Researcher: A phenylalanine on a strand of our target, an aldehyde-activating protein from Alphaproteobacteria, meets a cluster of aromatic rings from a nanobody binder.

Target: MLISGQCLCGAVHYRGETEPQFQVKCYCTDCRKSSAAGHAAMMGFAREAIAVSGEVKEFHSRADSGTEVARAFCPICGSGIYSKNAAMPHLIFLRASTLDNPDLFAPQIVVWAARAPSWDPVAKGIQAFSEGPPRG

Starting nanobody: QVQLVEYGGGSVQAGGYLRLSCVASGSLSGLFEIGWYRQAPGKERELVASIFFPGSTYYADSVKGRFTISRDNAKNTVYLQMNSLKPEDTAVYYCAAIEFRDWTELYWGQGTQVTVSS

The predicted pose of the binder on its target:
């Protein structure tokens, strides 16, 4: 699969020939605020499989667990491009909204569905977790 | 939180094989990722192989073609088949998992020793 995308102004772009490890929508508060939308649409890739070009700026924060999370955005136009999670150093999480072909994003699961704001409801027909693990 | 117990460690000669098992305390369906890390004396812990919730897998370059990760959802168990073992594979092997409820926290088993002698 050819993956490519870019920020709004085109100064940051990425490319890879690979399959995503997973594809998710996350409604947690951090994902809502960092995406400036009701949720984040994320595709997970092996970090070495995606080449990012152009200059990004990273915002670093620590989760309650102490784990560092870095969220990269274009410093010119503000587009969020990817995140990295120190608990999963082998991965890069690309924002599906920046894909050149947005229809390549095929979400498999929704997490933190209970946090969905009333104006951004969880789509029907997709498996969703409220806040914790599935039953049984 | 998930609890993880490793089995199958031991000593083997170079070129040999071992199979590690990791039994999870609950259903694997609550796990975003589960896999194996290893730590040799004096080195940092490194990811060896993992399996994600949809069934996709990740392997470190140092073990590709030699190690295979698999899972049995009915037994809540993840396996690491280690073939063509080398002395450089000597380490404590840890099962580790990330749950859907908190992707920033990695839960660990207690570890099992693998020793590969030349």
């Amino acid at each position: 699969m050819l993956i490519s995308g870019q920020c709004l102004c085109g100064a940051v772009h990425y490319r890879g020939e690979t399959e995503p490890q997973f594809q998710v929508k996350c409604y947690c508060t951090d994902c809502r605020k960092s995406s400036a939308a009701g949720h984040a649409a994320m595709m997970g890739f092996a970090r070495e499989a995606i080449a990012v070009s152009g200059e990004v700026k990273e915002f670093h924060s620590r989760a309650d667990s102490g784990t560092e999370v870095a969220r990269a955005f274009c410093p010119i136009c503000g587009s969020g491009i990817y995140s990295k999670n120190a608990a999963m150093p082998h991965l890069i999480f690309l924002r599906a909204s920046t894909l050149d072909n947005p229809d390549l994003f095929a979400p498999q699961i929704v997490v933190w569905a209970a946090r969905a704001p009333s104006w951004d409801p969880v789509a029907k027909g997709i498996q969703a977790f409220s806040e914790g693990p599935p039953r049984g | 939180q998930v609890q993880l117990v490793e089995y199958g460690g031991g000593s083997v000669q170079a070129g040999g094989y071992l199979r590690l098992s990791c039994v999870a305390s609950g259903s694997l369906s609550g796990l975003f990722e589960i896999g194996w890390y290893r730590q040799a004396p004096g080195k940092e812990r490194e990811l060896v192989a993992s399996i994600f919730f949809p069934g996709s897998t990740y392997y470190a370059d140092s073990v590709k073609g030699r190690f295979t990760i698999s899972r049995d959802n009915a037994k809540n168990t993840v396996y690491l088949q280690m073939n063509s073992l080398k002395p450089e594979d000597t380490a404590v092997y840890y099962c580790a998992a990330i749950e859907f409820r908190d992707w920033t926290e990695l839960y660990w088993g207690q570890g099992t020793q693998v020793t590969v002698s030349s």

What surrounds that residue?

Modeller: It is target F22, part of a hydrophobic surface that includes V24, M88, F93, I109 and V111, with Q21, S65 and H90 offering hydrogen bonds. All structures and binding effects here are computed predictions, and none is measured. Numbering is sequential along each chain, with no antibody scheme.

Researcher: The first candidate is E33Y/F52S/R101D. Binder E33 in CDR1 hydrogen-bonds to target H90, F52 in CDR2 lies against Q21, F22 and L91, and R101 in CDR3 meets G132 and P133. What happens?

Modeller: Predicted binding is far weaker, and no reliable pose emerges. Losing a hydrogen bond and an aromatic contact could explain it, but the mutations cannot be judged separately. The starting design remains the baseline.

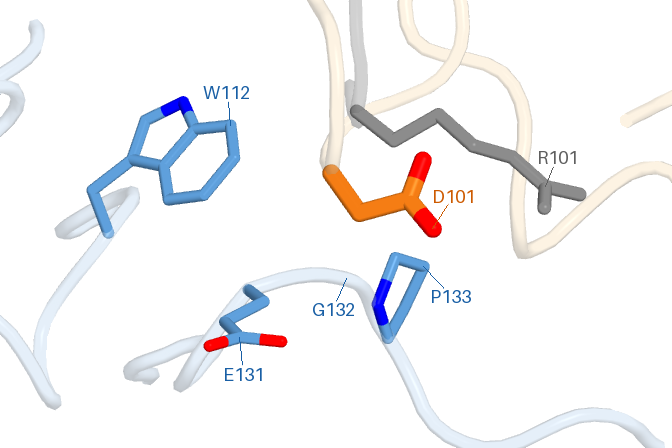
R101D is shown with the old side chain gray, the new one orange, and target W112, E131, G132 and P133 blue. In every panel, a dashed line is a polar contact in that particular model; some don't hold up in repeat predictions, and the text doesn't count them.

Researcher: What about S56V? This CDR2 serine hydrogen-bonds to both the backbone and side chain of target Q21.

Modeller: It gives much weaker predicted binding, with no dependable placement. Valine is branched and has no hydroxyl, suggesting that the serine's hydrogen bonds help anchor the loop.

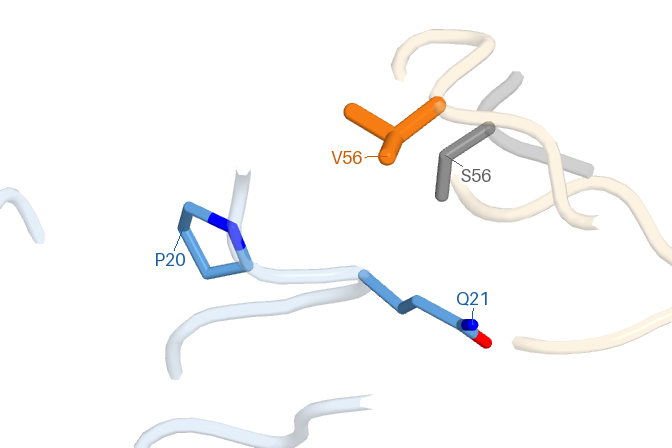
S56V is shown beside target P20 and Q21.

Researcher: And F32Y/P54F/E105Y? Binder F32 in CDR1 touches target F22 and M88, P54 in CDR2 touches F22 and Q108, and E105 in CDR3 touches S65.

Modeller: Binding is predicted to be far weaker, and the pose is uncertain. Larger side chains may crowd target F22, though no single mutation can be blamed.

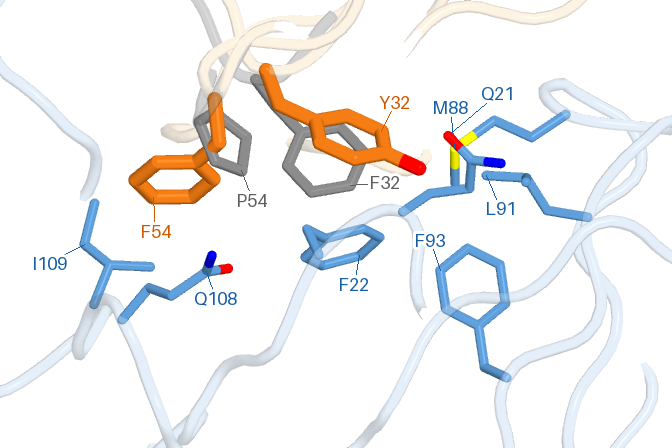
F32Y and P54F appear among target residues including F22, M88 and Q108.

Researcher: L106I changes a CDR3 leucine that only grazes target A87. Does that matter?

Modeller: Predicted binding is stronger, and this becomes the baseline. Isoleucine rests against A87, probably because branching nearer the backbone brings its carbons within reach of that small side chain.

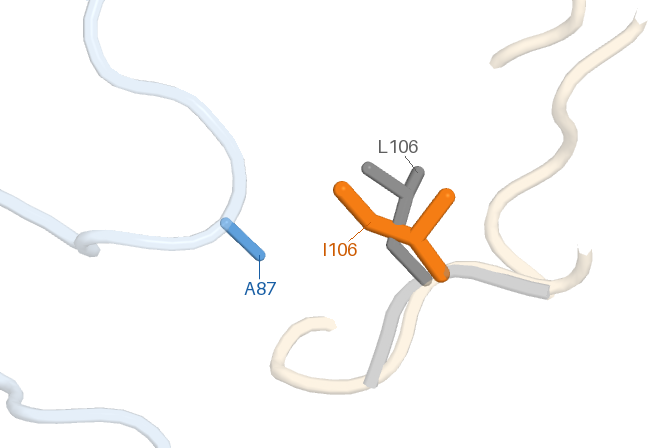
L106I is shown with target A87.

Researcher: I98L makes the reverse swap in CDR3, where isoleucine contacts target A87 and M88. How does it fare?

Modeller: Much weaker binding is predicted. Leucine keeps M88 but loses A87, and the pose moves. Binder F53 leaves target F22, V24 and Q108, while binder R101 approaches the similarly charged target R135. Isoleucine's shape seems to help seat the whole interface.

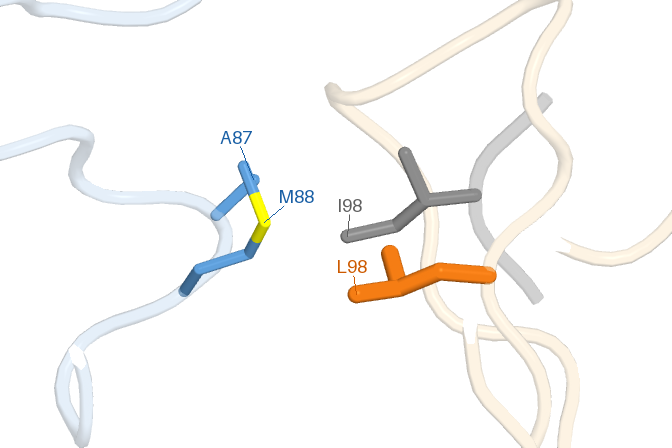
I98L is shown with target A87 and M88.

Researcher: E105R reverses the charge of the CDR3 residue beside target S65. What follows?

Modeller: Predicted binding is essentially unchanged, so the baseline stays. Arginine still touches S65, although binder R101 loses target G132. Contact with a neutral serine apparently tolerates either charge.

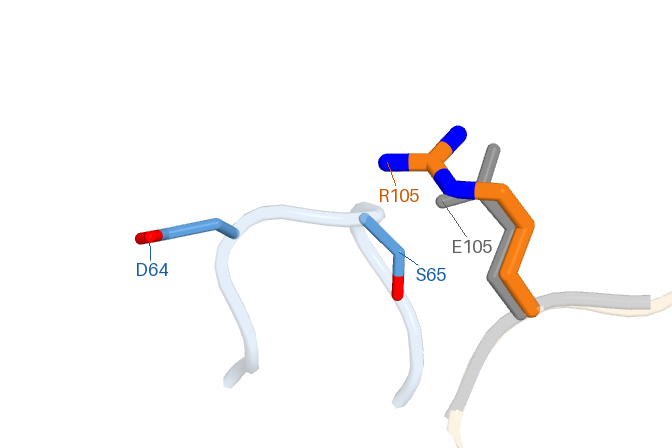
E105R appears beside target D64 and S65.

Researcher: What about R101S, shortening the side chain that lies along target G132 and P133?

Modeller: The prediction is about the same, and the mutation is not adopted. Serine retains P133, so the long, charged side chain probably contributes little.

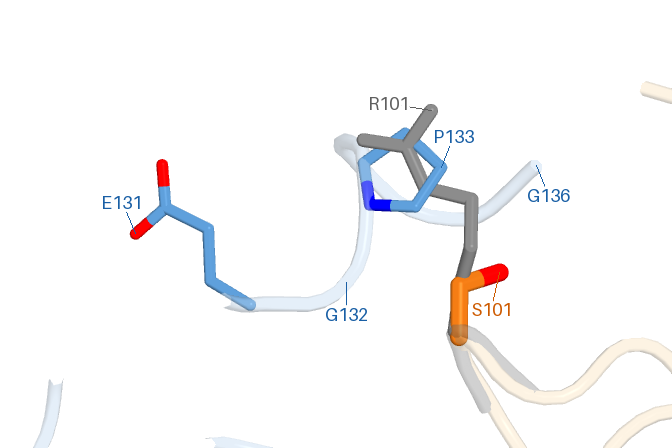
R101S is shown with target E131, G132, P133 and G136.

Researcher: Consider F52L/F100Y/D102V. Binder F52 meets target Q21, F22 and L91. In CDR3, F100 contacts target I109, V111 and F129, while D102 brushes S65.

Modeller: This candidate has far weaker predicted binding and no trustworthy pose. Removing a ring near F22 or putting a hydroxyl among hydrophobic residues could be costly, but neither is separated from D102V.

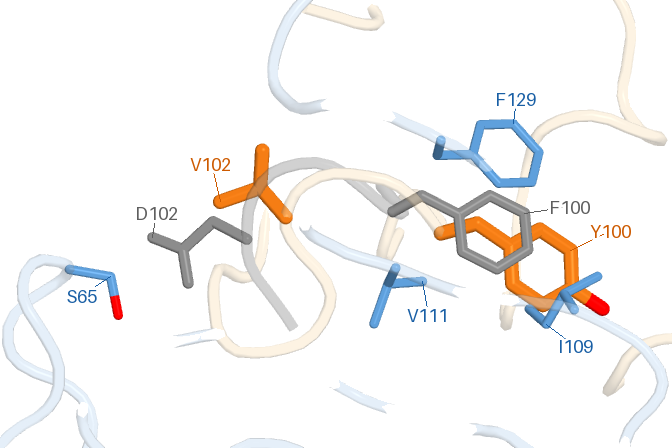
F100Y and D102V appear with target S65, I109, V111 and F129.

Researcher: And F53G/S56L/F100Y? Binder F53 in CDR2 spans target F22, V24, Q108 and I109, S56 bonds to Q21, and F100 meets I109, V111 and F129.

Modeller: Predicted binding is again much weaker, with the placement unresolved. Glycine removes a broad nonpolar contact, leucine cannot replace serine's hydroxyl, and tyrosine adds polarity. Any of these might contribute.

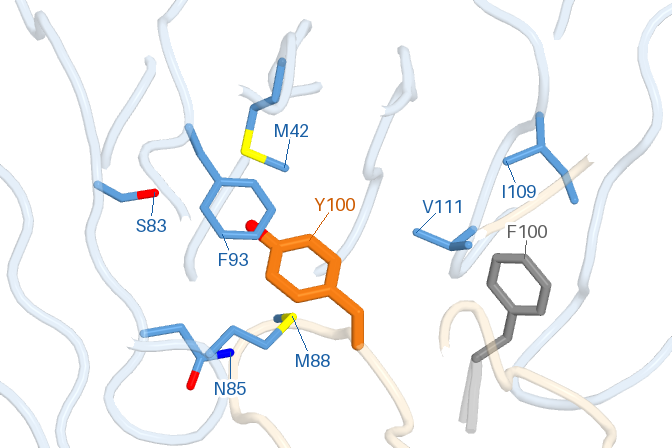
F100Y is laid onto the earlier design's pose, with target residues including F93, I109 and V111.

Researcher: What does S29F/P54H/T104E do? Binder S29 in CDR1 skims target F129, and P54 touches F22 and Q108. T104 in CDR3 sits against target A63 and T67, hydrogen-bonding to S65 and T67.

Modeller: It makes computed binding far weaker, leaving no convincing pose. Glutamate may fit poorly where threonine's short side chain bonds to S65, though the added rings could also be responsible.

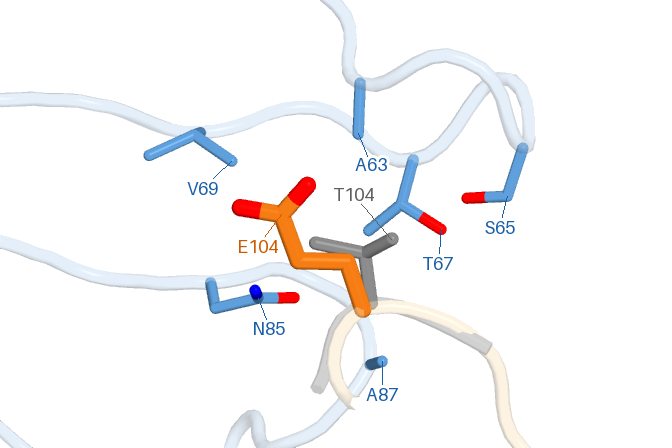
T104E is shown among target residues including A63, S65 and T67.

Researcher: Take P54N/R101S/E105R. In the baseline, P54 contacts target F22 and Q108, R101 contacts G132 and P133, and E105 contacts S65.

Modeller: Together they give stronger predicted binding, and all three join the baseline. N54 hydrogen-bonds to target Q108 and the Q21 backbone, S101 lightly touches W112, E131 and G132, and R105 keeps S65. Some contacts go: binder F53 with V24, W103 with M42, and the T57 backbone bond to Q21. Since the other mutations are each neutral alone, asparagine's amide is the likeliest source of the gain, although a joint effect is possible.

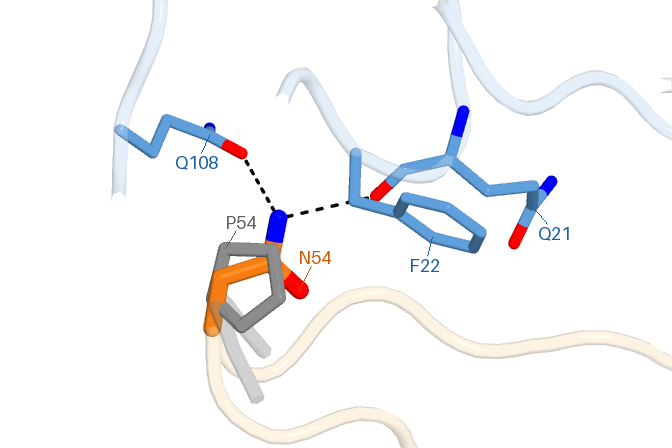
P54N appears with target Q21, F22 and Q108.

Researcher: F100M replaces the CDR3 ring that now touches target I109, V111, F129 and P133. What is the result?

Modeller: Binding is predicted to be stronger, so M100 is carried forward. It keeps only I109 and F129, but binder F53 regains target V24. A flexible hydrophobic chain may let the neighbouring loop settle better.

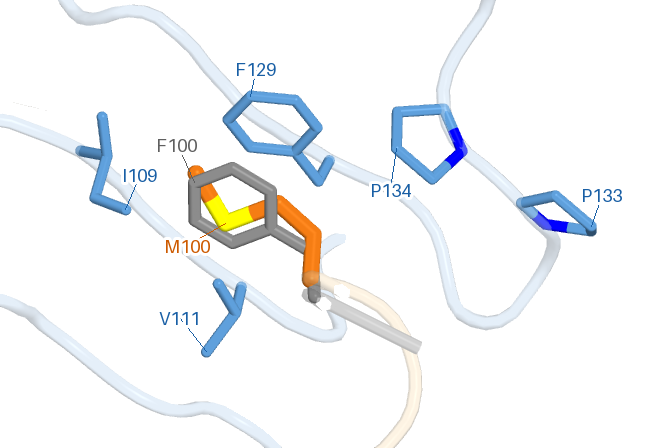
F100M is shown with target I109, V111, F129, P133 and P134.

Researcher: How about F53L, replacing the CDR2 ring against target F22, V24, Q108 and I109?

Modeller: Predicted binding becomes far weaker. Leucine scarcely reaches I109, binder W103 loses target F93, and binder I106 loses A87. The ring's breadth seems necessary to cover this patch and support the packing of CDR3.

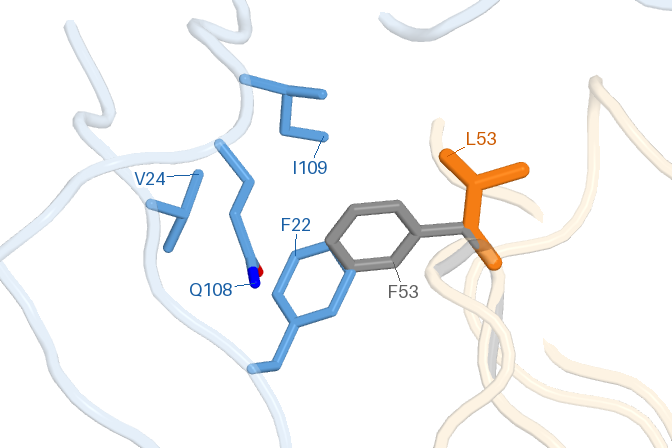
F53L is shown with target F22, V24, Q108 and I109.

Researcher: And N54E/Y58W/R105F? Binder N54 bonds to target Q21 and Q108, Y58 in CDR2 lies against A46 and H90, and R105 touches S65.

Modeller: This candidate is weaker in predicted binding, so the baseline holds. W58 and F105 keep the same partners, while E54 touches Q108 without the hydrogen bonds. Glutamate lacks asparagine's donor group, a plausible cause that this combination does not isolate.

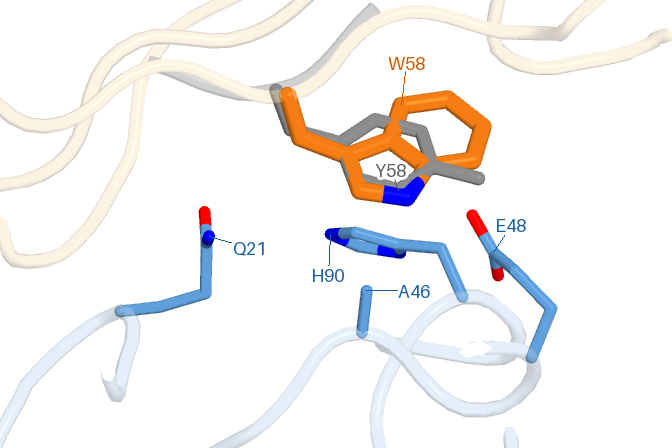
Y58W appears with target Q21, A46, E48 and H90.

Researcher: What of S101V? That CDR3 serine has only glancing contact with target W112 and the stretch from E131 to P134.

Modeller: Predicted binding stays level, and serine is retained. V101 makes a backbone hydrogen bond to target W112 and rests on E131 and G132, while binder W103 regains M42. The contacts do not explain the lack of improvement.

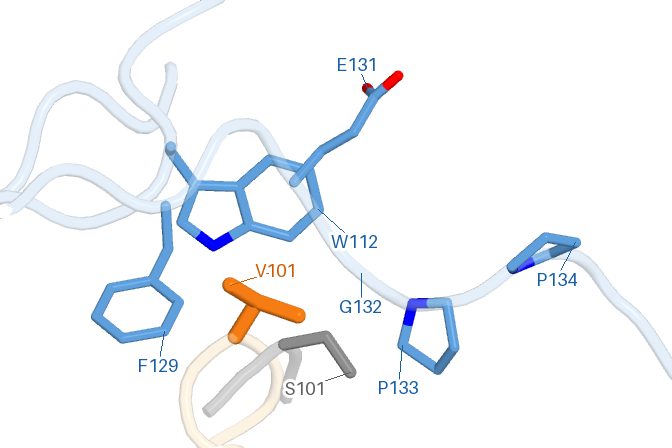
S101V is shown among target residues including W112, E131 and G132.

Researcher: Which design is best overall?

Modeller: The one carrying P54N/F100M/R101S/E105R/L106I. Its predicted binding is far stronger than the starting design's, and its interface is modelled with confidence.

Final nanobody: QVQLVEYGGGSVQAGGYLRLSCVASGSLSGLFEIGWYRQAPGKERELVASIFFNGSTYYADSVKGRFTISRDNAKNTVYLQMNSLKPEDTAVYYCAAIEMSDWTRIYWGQGTQVTVSS

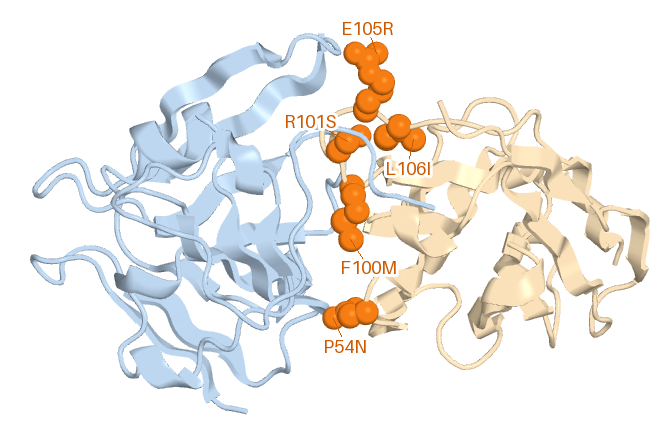
The final complex shows the target in pale blue, the binder in pale orange, and the mutated side chains as orange spheres.

Researcher: So what does this target want from a binder?

Modeller: The predictions favor closely fitted hydrophobic side chains bordered by short polar ones. Binder F53 spreads over target F22, V24 and I109, flexible M100 meets I109 and F129, and isoleucines 98 and 106 sit against A87. At the border, binder N54 and S56 hydrogen-bond to target Q21, with N54 also reaching Q108.

The favored design also keeps aromatic F32 and F52 around target F22, W103 against V24, M88, F93 and V111, E33 and Y58 at H90, and T104 at S65, although no candidate isolates their contributions. Binder positions 101 and 105 are more forgiving, accepting arginine, serine or valine at the former and either charge at the latter.

The predictions argue against leucine at 53 or 98 and valine at 56, and suggest caution with rings or negative charge at 54 and tyrosine at 100, which appear only in combinations.